# Antibody substitutions at the surface of a small acid-soluble spore protein

## The starting complex

The target was an alpha/beta-type small acid-soluble spore protein from a Bacillota bacterium, and the binder was an antibody Fv.

Target sequence: MAKGRHVYPKARAAMERFKEEVADEMGLLDKANSIGWDNMTTKEAGLVGGEMVRRLIKKAEKDLET

Starting design: VH: EVQLQQSGAELVKPGASVKLSCTASGFDFTILTIHWVKQRPEKGLEWIGRIAPEFGNIKYDPKFQDKATITADTSSNTAYLQLSSLTSEDTAVYYCAGKLFIGFDYWGQGTTLTVSS VL: DIQMTQSPASLSASVGETVTITCRASGNIGNYLAWYQQKQGKSPQLLVYNADTLEDGVPSRFSGSGSGTQYSLKINSLQPEDFGSYYCQHDLPGGPTFGGGTKLEIK

All structures and effects on binding reported here came from computation, not experiment. Numbering is sequential along each chain. H: and L: mark the antibody's heavy and light chains, and unprefixed residues belong to the target.

The starting design sat against a largely helical surface. In CDR-H3, H:Phe101 packed on Ala14, Met15 and Phe18, flanked by H:Leu100 on Lys59 and H:Ile102 on Ala14 and Arg17. CDR-H1 lay along the basic residues Arg54, Arg55 and Lys58, while CDR-H2 faced the acidic Asp24, Glu25 and Glu51. The light chain gathered around Arg17 and Glu20. Each round altered the working design, meaning the best one so far, and was compared with it.

## The heavy-chain loops

In round 1, predicted affinity fell after H:Gly26Gln/H:Thr33Arg/H:Ala52Lys/H:Asn57Arg. H:Arg33 formed salt bridges with Glu21 and Glu25, H:Lys52 with Glu51, and H:Arg57 with Asp24, while H:Gln26 made no steady contact. However, H:Arg33 also approached Arg55, and H:Lys52 approached Arg54 and Arg55. The pose shifted, and H:Asp28 lost its salt bridge with Lys58. Added bulk and repulsion may have outweighed the new pairings, and the starting design was retained.

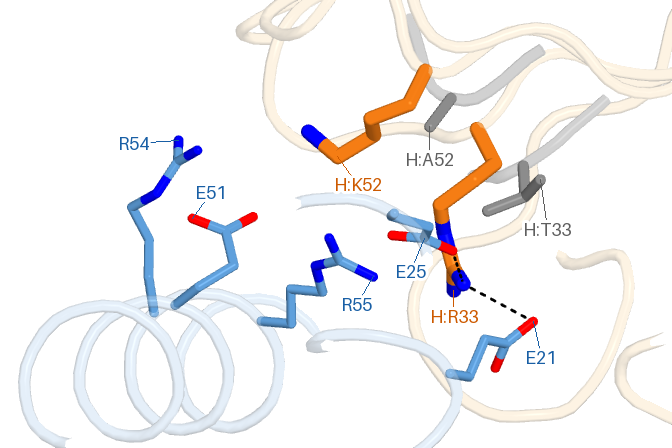
H:Thr33Arg and H:Ala52Lys with Glu21, Glu25, Glu51, Arg54 and Arg55, showing old side chains in gray, new ones in orange and target residues in blue. In every panel, a dashed line is a polar contact in that particular model; the text follows the consensus of the predictions, so the two can differ.

Round 2 evaluated H:Ile31Tyr, which was predicted to help binding. The isoleucine in CDR-H1 had packed on Arg55 and Lys58, whereas the tyrosine lay against Arg54 and Lys58, whose long side chains can accommodate an aromatic face. H:Leu100 also gained packing on Arg55, and H:Ile102 on Phe18. This closer fit may have offset lost polar contacts, including the H:Asp28 salt bridge with Lys58. The variant became the working design.

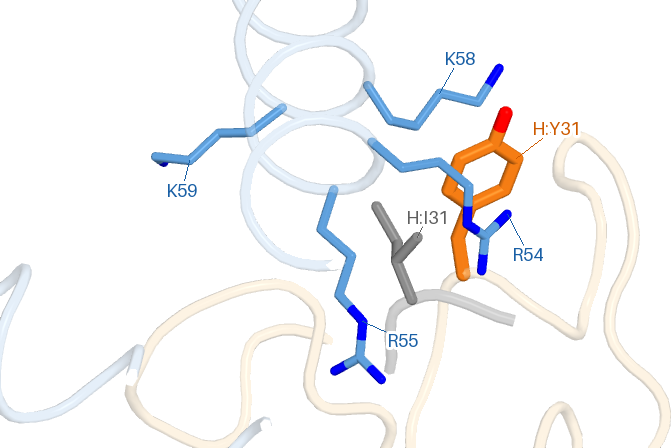
H:Ile31Tyr with Arg54, Arg55, Lys58 and Lys59.

With H:Tyr31Leu/H:Phe101Trp in round 3, the modelled antibody gripped the target less well. The leucine packed on Arg54, Arg55 and Lys58. The tryptophan kept the phenylalanine's contacts with Met15, Phe18, Leu56 and Lys59 and added Ala14, but H:Ile102 lost Phe18. The larger ring may have crowded its neighbour, although its effect was not isolated. Neither substitution was kept.

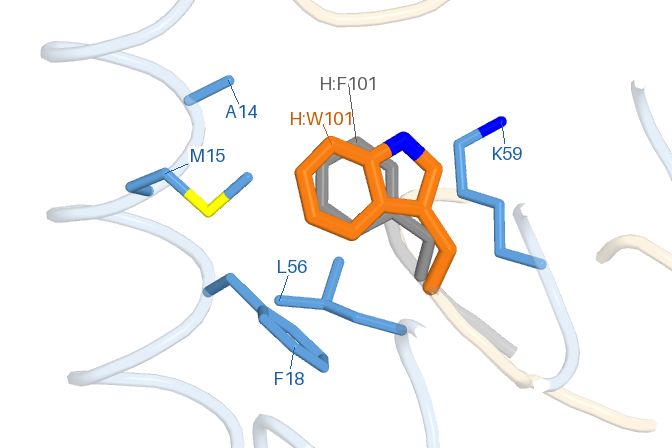
H:Phe101Trp with Ala14, Met15, Phe18, Leu56 and Lys59.

## The light chain near Lys10 and Arg17

Following L:Thr53Asn in round 4, the antibody was expected to bind about as tightly as the working design. The threonine in CDR-L2 had only grazed Lys10, and the asparagine packed against it. This peripheral contact apparently contributed little, so the threonine remained.

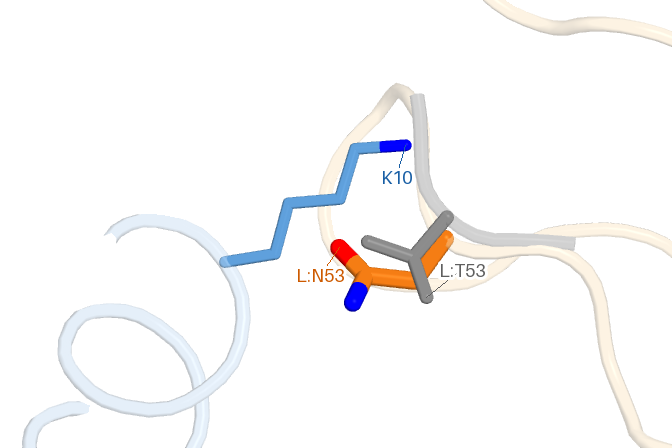
L:Thr53Asn with Lys10.

The round 5 variant, H:Tyr31Trp/L:Tyr32Phe/L:Asn50Arg/L:Leu92Ile, was computed to be strongly affinity-reducing and was dropped. It could not be placed reliably on the target, so its contacts were unknown. Phenylalanine lacks the hydroxyl through which L:Tyr32 had hydrogen-bonded to Glu20, and L:Asn50Arg put positive charge at a position bordering Arg17. Either could have contributed, as could the larger ring at H:31 or the altered branching at L:92, which had brushed Arg17.

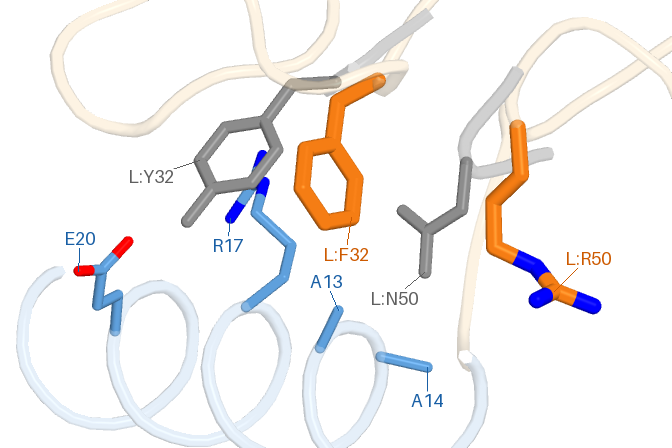
L:Tyr32Phe and L:Asn50Arg with Ala13, Ala14, Arg17 and Glu20.

## CDR-H3 and the surrounding loops

Round 6 introduced H:Gly26Glu/H:Thr30Glu/H:Leu100Met/L:Tyr32Asn, and the prediction was impaired binding. H:Glu30 added a salt bridge with Arg54, while H:Glu26 found no steady partner. The methionine retained the leucine's packing on Lys58 and Lys59 but not Arg55, and the short L:Asn32 kept Arg17 but lost Glu20. H:Ile102 again lost Phe18. These losses plausibly outweighed the added charge pair, and the working design stood.

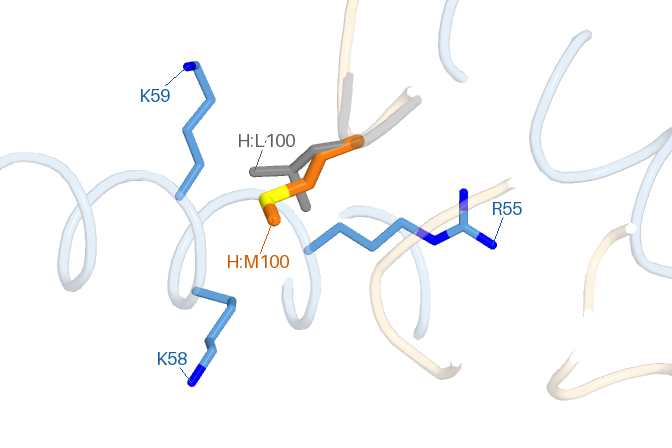
H:Leu100Met with Arg55, Lys58 and Lys59.

Computed affinity declined in round 7 after H:Thr30Gly/H:Arg50Lys/H:Asn57Tyr/H:Phe101Tyr, which was not adopted. H:Gly30 preserved the backbone hydrogen bond to Arg54. H:Lys50 paired with Glu25 instead of Asp24, and H:Lys59 also lost its salt bridge with Asp24, although H:Tyr57 hydrogen-bonded there. H:Tyr101 kept the phenylalanine's partners but brought a hydroxyl to a mostly nonpolar site, and H:Ile102 lost Phe18. Either the hydroxyl or the weaker charge pairing at Asp24 may have been costly.

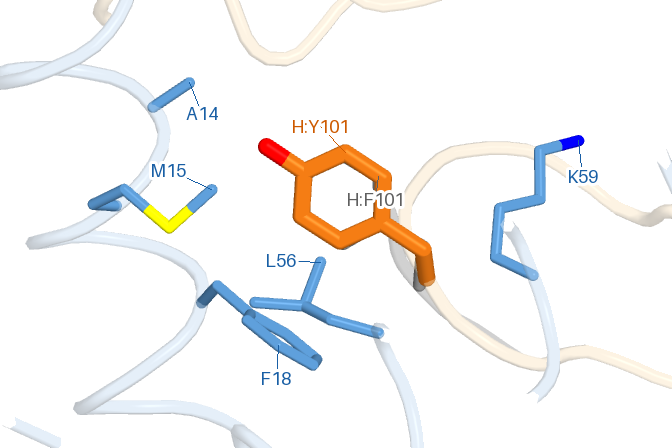
H:Phe101Tyr with Ala14, Met15, Phe18, Leu56 and Lys59.

Round 8 tested H:Leu100Glu alone, which was predicted to hurt binding. The leucine had packed on Arg55, Lys58 and Lys59. The glutamate kept only Lys59 of these and formed a salt bridge with Lys62, while H:Phe101 lost its packing on Lys59. Despite its positive charge, this patch seemed to reward nonpolar contact with the stems of its side chains more than an opposing charge. The leucine stayed.

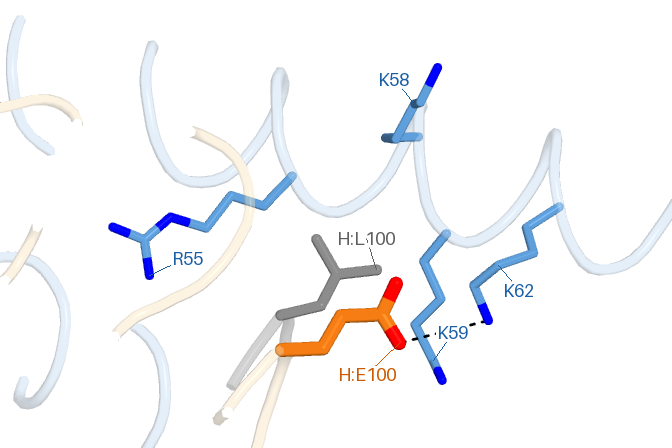
H:Leu100Glu with Arg55, Lys58, Lys59 and Lys62.

## Around Glu20 and Glu51

With H:Glu54Lys/H:Lys99Ser/L:Tyr32Arg/L:Thr53Asn in round 9, the modelled antibody gripped the target better. H:Lys54 turned a like-charge encounter with Glu51 into a salt bridge, although it lay against Arg54. H:Ser99 made no steady contact, giving up the lysine's salt bridge with Glu21 but removing a positive charge near Arg17. L:Arg32 replaced the hydrogen bond to Glu20 with a salt bridge and still packed on Arg17 despite their shared charge. L:Asn53, neutral alone earlier, only skimmed Lys10 and Ala14. Better-placed charges probably explained the gain, and all four substitutions were carried forward.

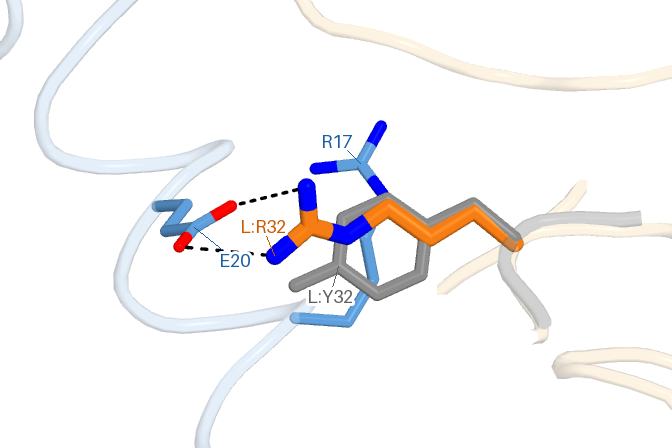
L:Tyr32Arg with Arg17 and Glu20.

## The CDR-L2 edge

Following L:Asp52Val in round 10, expected binding matched that of the working design. Both side chains packed on Lys10, suggesting that negative charge was dispensable here. The aspartate was retained.

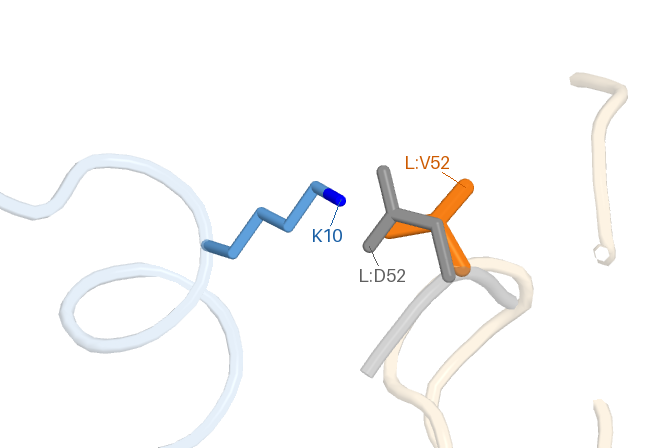
L:Asp52Val with Lys10.

In round 11, L:Asn53Ser was affinity-neutral in the model and was not kept. The serine lost the asparagine's marginal contacts with Lys10 and Ala14. Salt bridges appeared between L:Asp52 and Lys10 and between H:Arg50 and Glu21, without evident benefit.

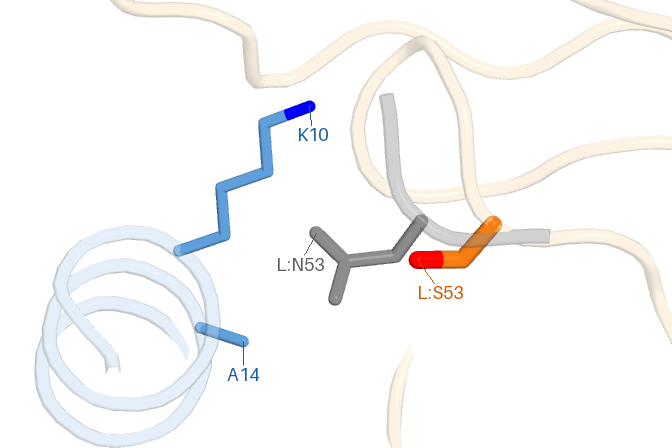
L:Asn53Ser with Lys10 and Ala14.

Round 12 made the substitution L:Asn50Ser, with no net effect predicted. The asparagine had lightly touched Ala13, Ala14 and Arg17, and the serine packed on Ala14. Either small polar residue appeared acceptable, so the working design was unchanged.

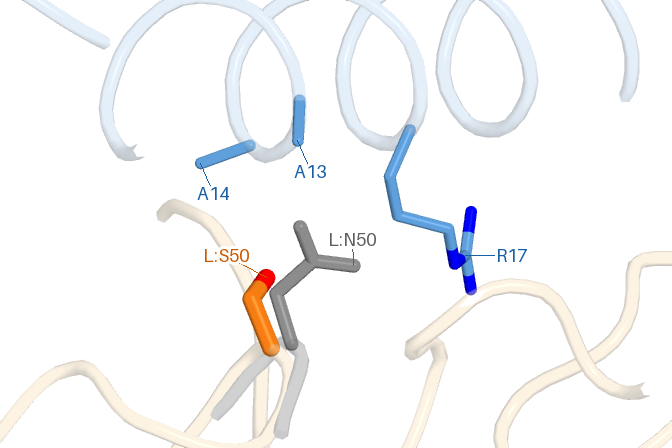
L:Asn50Ser with Ala13, Ala14 and Arg17.

## The nonpolar patch and the basic face

Predicted affinity dropped in round 13 after H:Lys54Thr/H:Phe101Ser/L:Asp56Asn/L:Pro93Gln. H:Ser101 retained only Phe18, losing Ala14, Met15, Leu56 and Lys59, and H:Thr54 gave up the salt bridge with Glu51. L:Asn56 removed a like charge beside Asp63, and L:Gln93 packed on Leu29 as the proline had. The missing ring and salt bridge were the likeliest causes, and the variant was set aside.

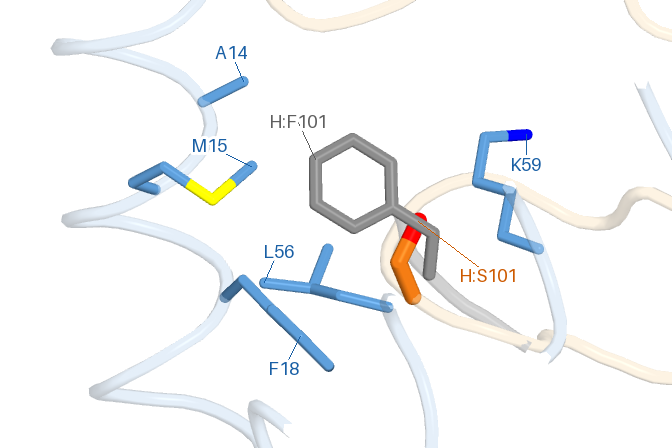
H:Phe101Ser with Ala14, Met15, Phe18, Leu56 and Lys59.

Round 14 examined H:Tyr31Ile/H:Lys54Glu/L:Arg32Tyr/L:Asn53Thr, which was computed to hurt binding and was not adopted. These reversions restored the starting sequence except for H:Ser99. H:Ile31 packed on Arg55 instead of Arg54, H:Glu54 paired with Arg54 but again faced Glu51, and L:Tyr32 returned to a hydrogen bond with Glu20. L:Thr53 merely grazed Lys10. The serine alone therefore did not account for the accumulated gains.

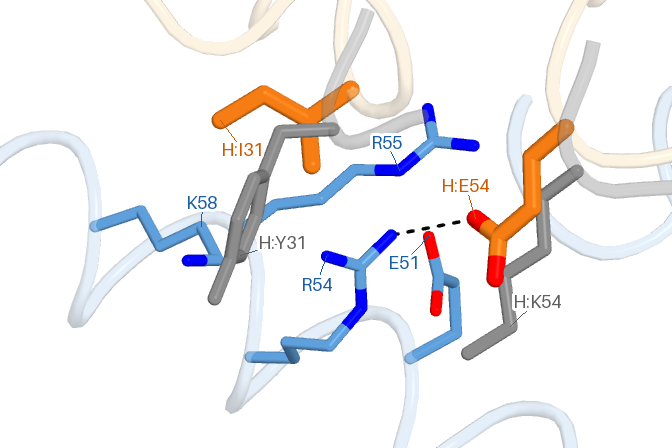
H:Tyr31Ile and H:Lys54Glu with Glu51, Arg54, Arg55 and Lys58.

With H:Tyr31Ser/L:Asp52Tyr in round 15, the modelled grip was about the same. H:Ser31 exchanged the ring's packing for a hydrogen bond to Arg54, and H:Asp28 formed salt bridges with Arg54 and Lys58. L:Tyr52 packed on Lys10, as the aspartate had. Polar contacts may thus have compensated for the ring at H:31. The working design was retained.

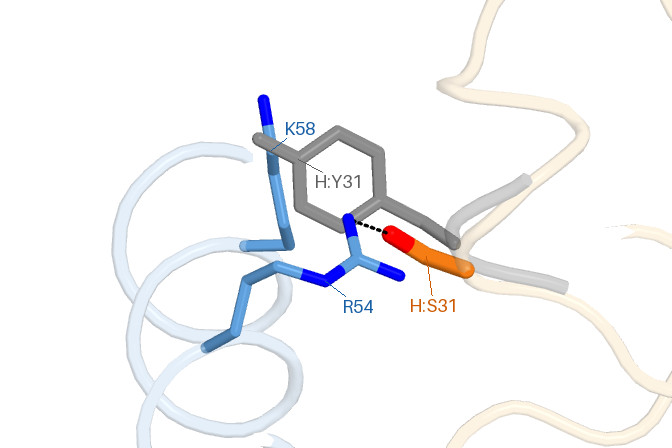
H:Tyr31Ser with Arg54 and Lys58.

## Around Glu21 and Glu25

Following H:Thr33Ser/L:Pro96Arg in round 16, the antibody was expected to bind more tightly. The serine kept the threonine's hydrogen bond to Glu25 but not its packing, while H:Arg50 gained packing there. In CDR-L3, the proline had made no steady contact, whereas L:Arg96 formed a salt bridge with Glu21, albeit near Arg17. The L:Gly94 backbone also hydrogen-bonded to Asp24. Supplying Glu21 with a partner again, after the removal of H:Lys99, plausibly helped, although the substitutions were not tested separately. Both were kept.

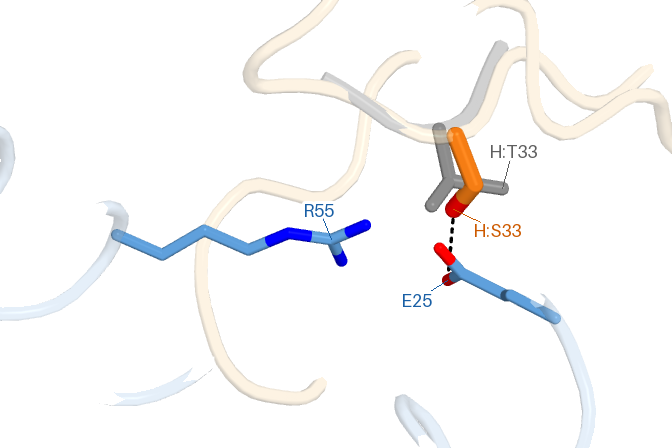
H:Thr33Ser with Glu25 and Arg55.

## The resulting complex

The round 16 variant was the best overall, with a confidently modelled interface and far better predicted binding than the starting design. It carried H:Ile31Tyr/H:Thr33Ser/H:Glu54Lys/H:Lys99Ser and L:Tyr32Arg/L:Thr53Asn/L:Pro96Arg.

Final design: VH: EVQLQQSGAELVKPGASVKLSCTASGFDFTYLSIHWVKQRPEKGLEWIGRIAPKFGNIKYDPKFQDKATITADTSSNTAYLQLSSLTSEDTAVYYCAGSLFIGFDYWGQGTTLTVSS VL: DIQMTQSPASLSASVGETVTITCRASGNIGNRLAWYQQKQGKSPQLLVYNADNLEDGVPSRFSGSGSGTQYSLKINSLQPEDFGSYYCQHDLPGGRTFGGGTKLEIK

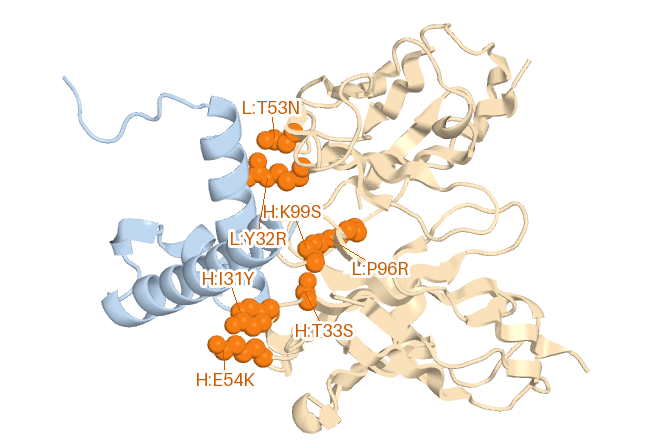
The whole final complex, with the target in pale blue, the antibody in pale orange and side chains that differ from the start as orange spheres.

## What the target favored

The predictions favored a nonpolar CDR-H3 centre: phenylalanine at H:101 against Met15, Phe18, Leu56 and Lys59, leucine at H:100 along Arg55, Lys58 and Lys59, and isoleucine at H:102 on Ala14, Arg17 and Phe18. Every variant altering H:100 or H:101 fared worse, though only H:Leu100Glu was tested alone. Against Arg54 and Lys58, tyrosine at H:31 was preferred to isoleucine, but serine was tolerated in one combination.

Around this centre, the models favored positive side chains reaching the target's acids: L:Arg32 to Glu20, L:Arg96 to Glu21, H:Arg50 and H:Lys59 to Asp24, and H:Lys54 to Glu51. A small hydroxyl residue at H:33 suited Glu25, and CDR-L2 near Lys10 offered little gain. The predictions argued against an acid at H:100 and, less conclusively, against resizing the H:101 ring, losing contact with Glu20, or crowding long basic side chains into H:33 and H:52 beside Arg54 and Arg55.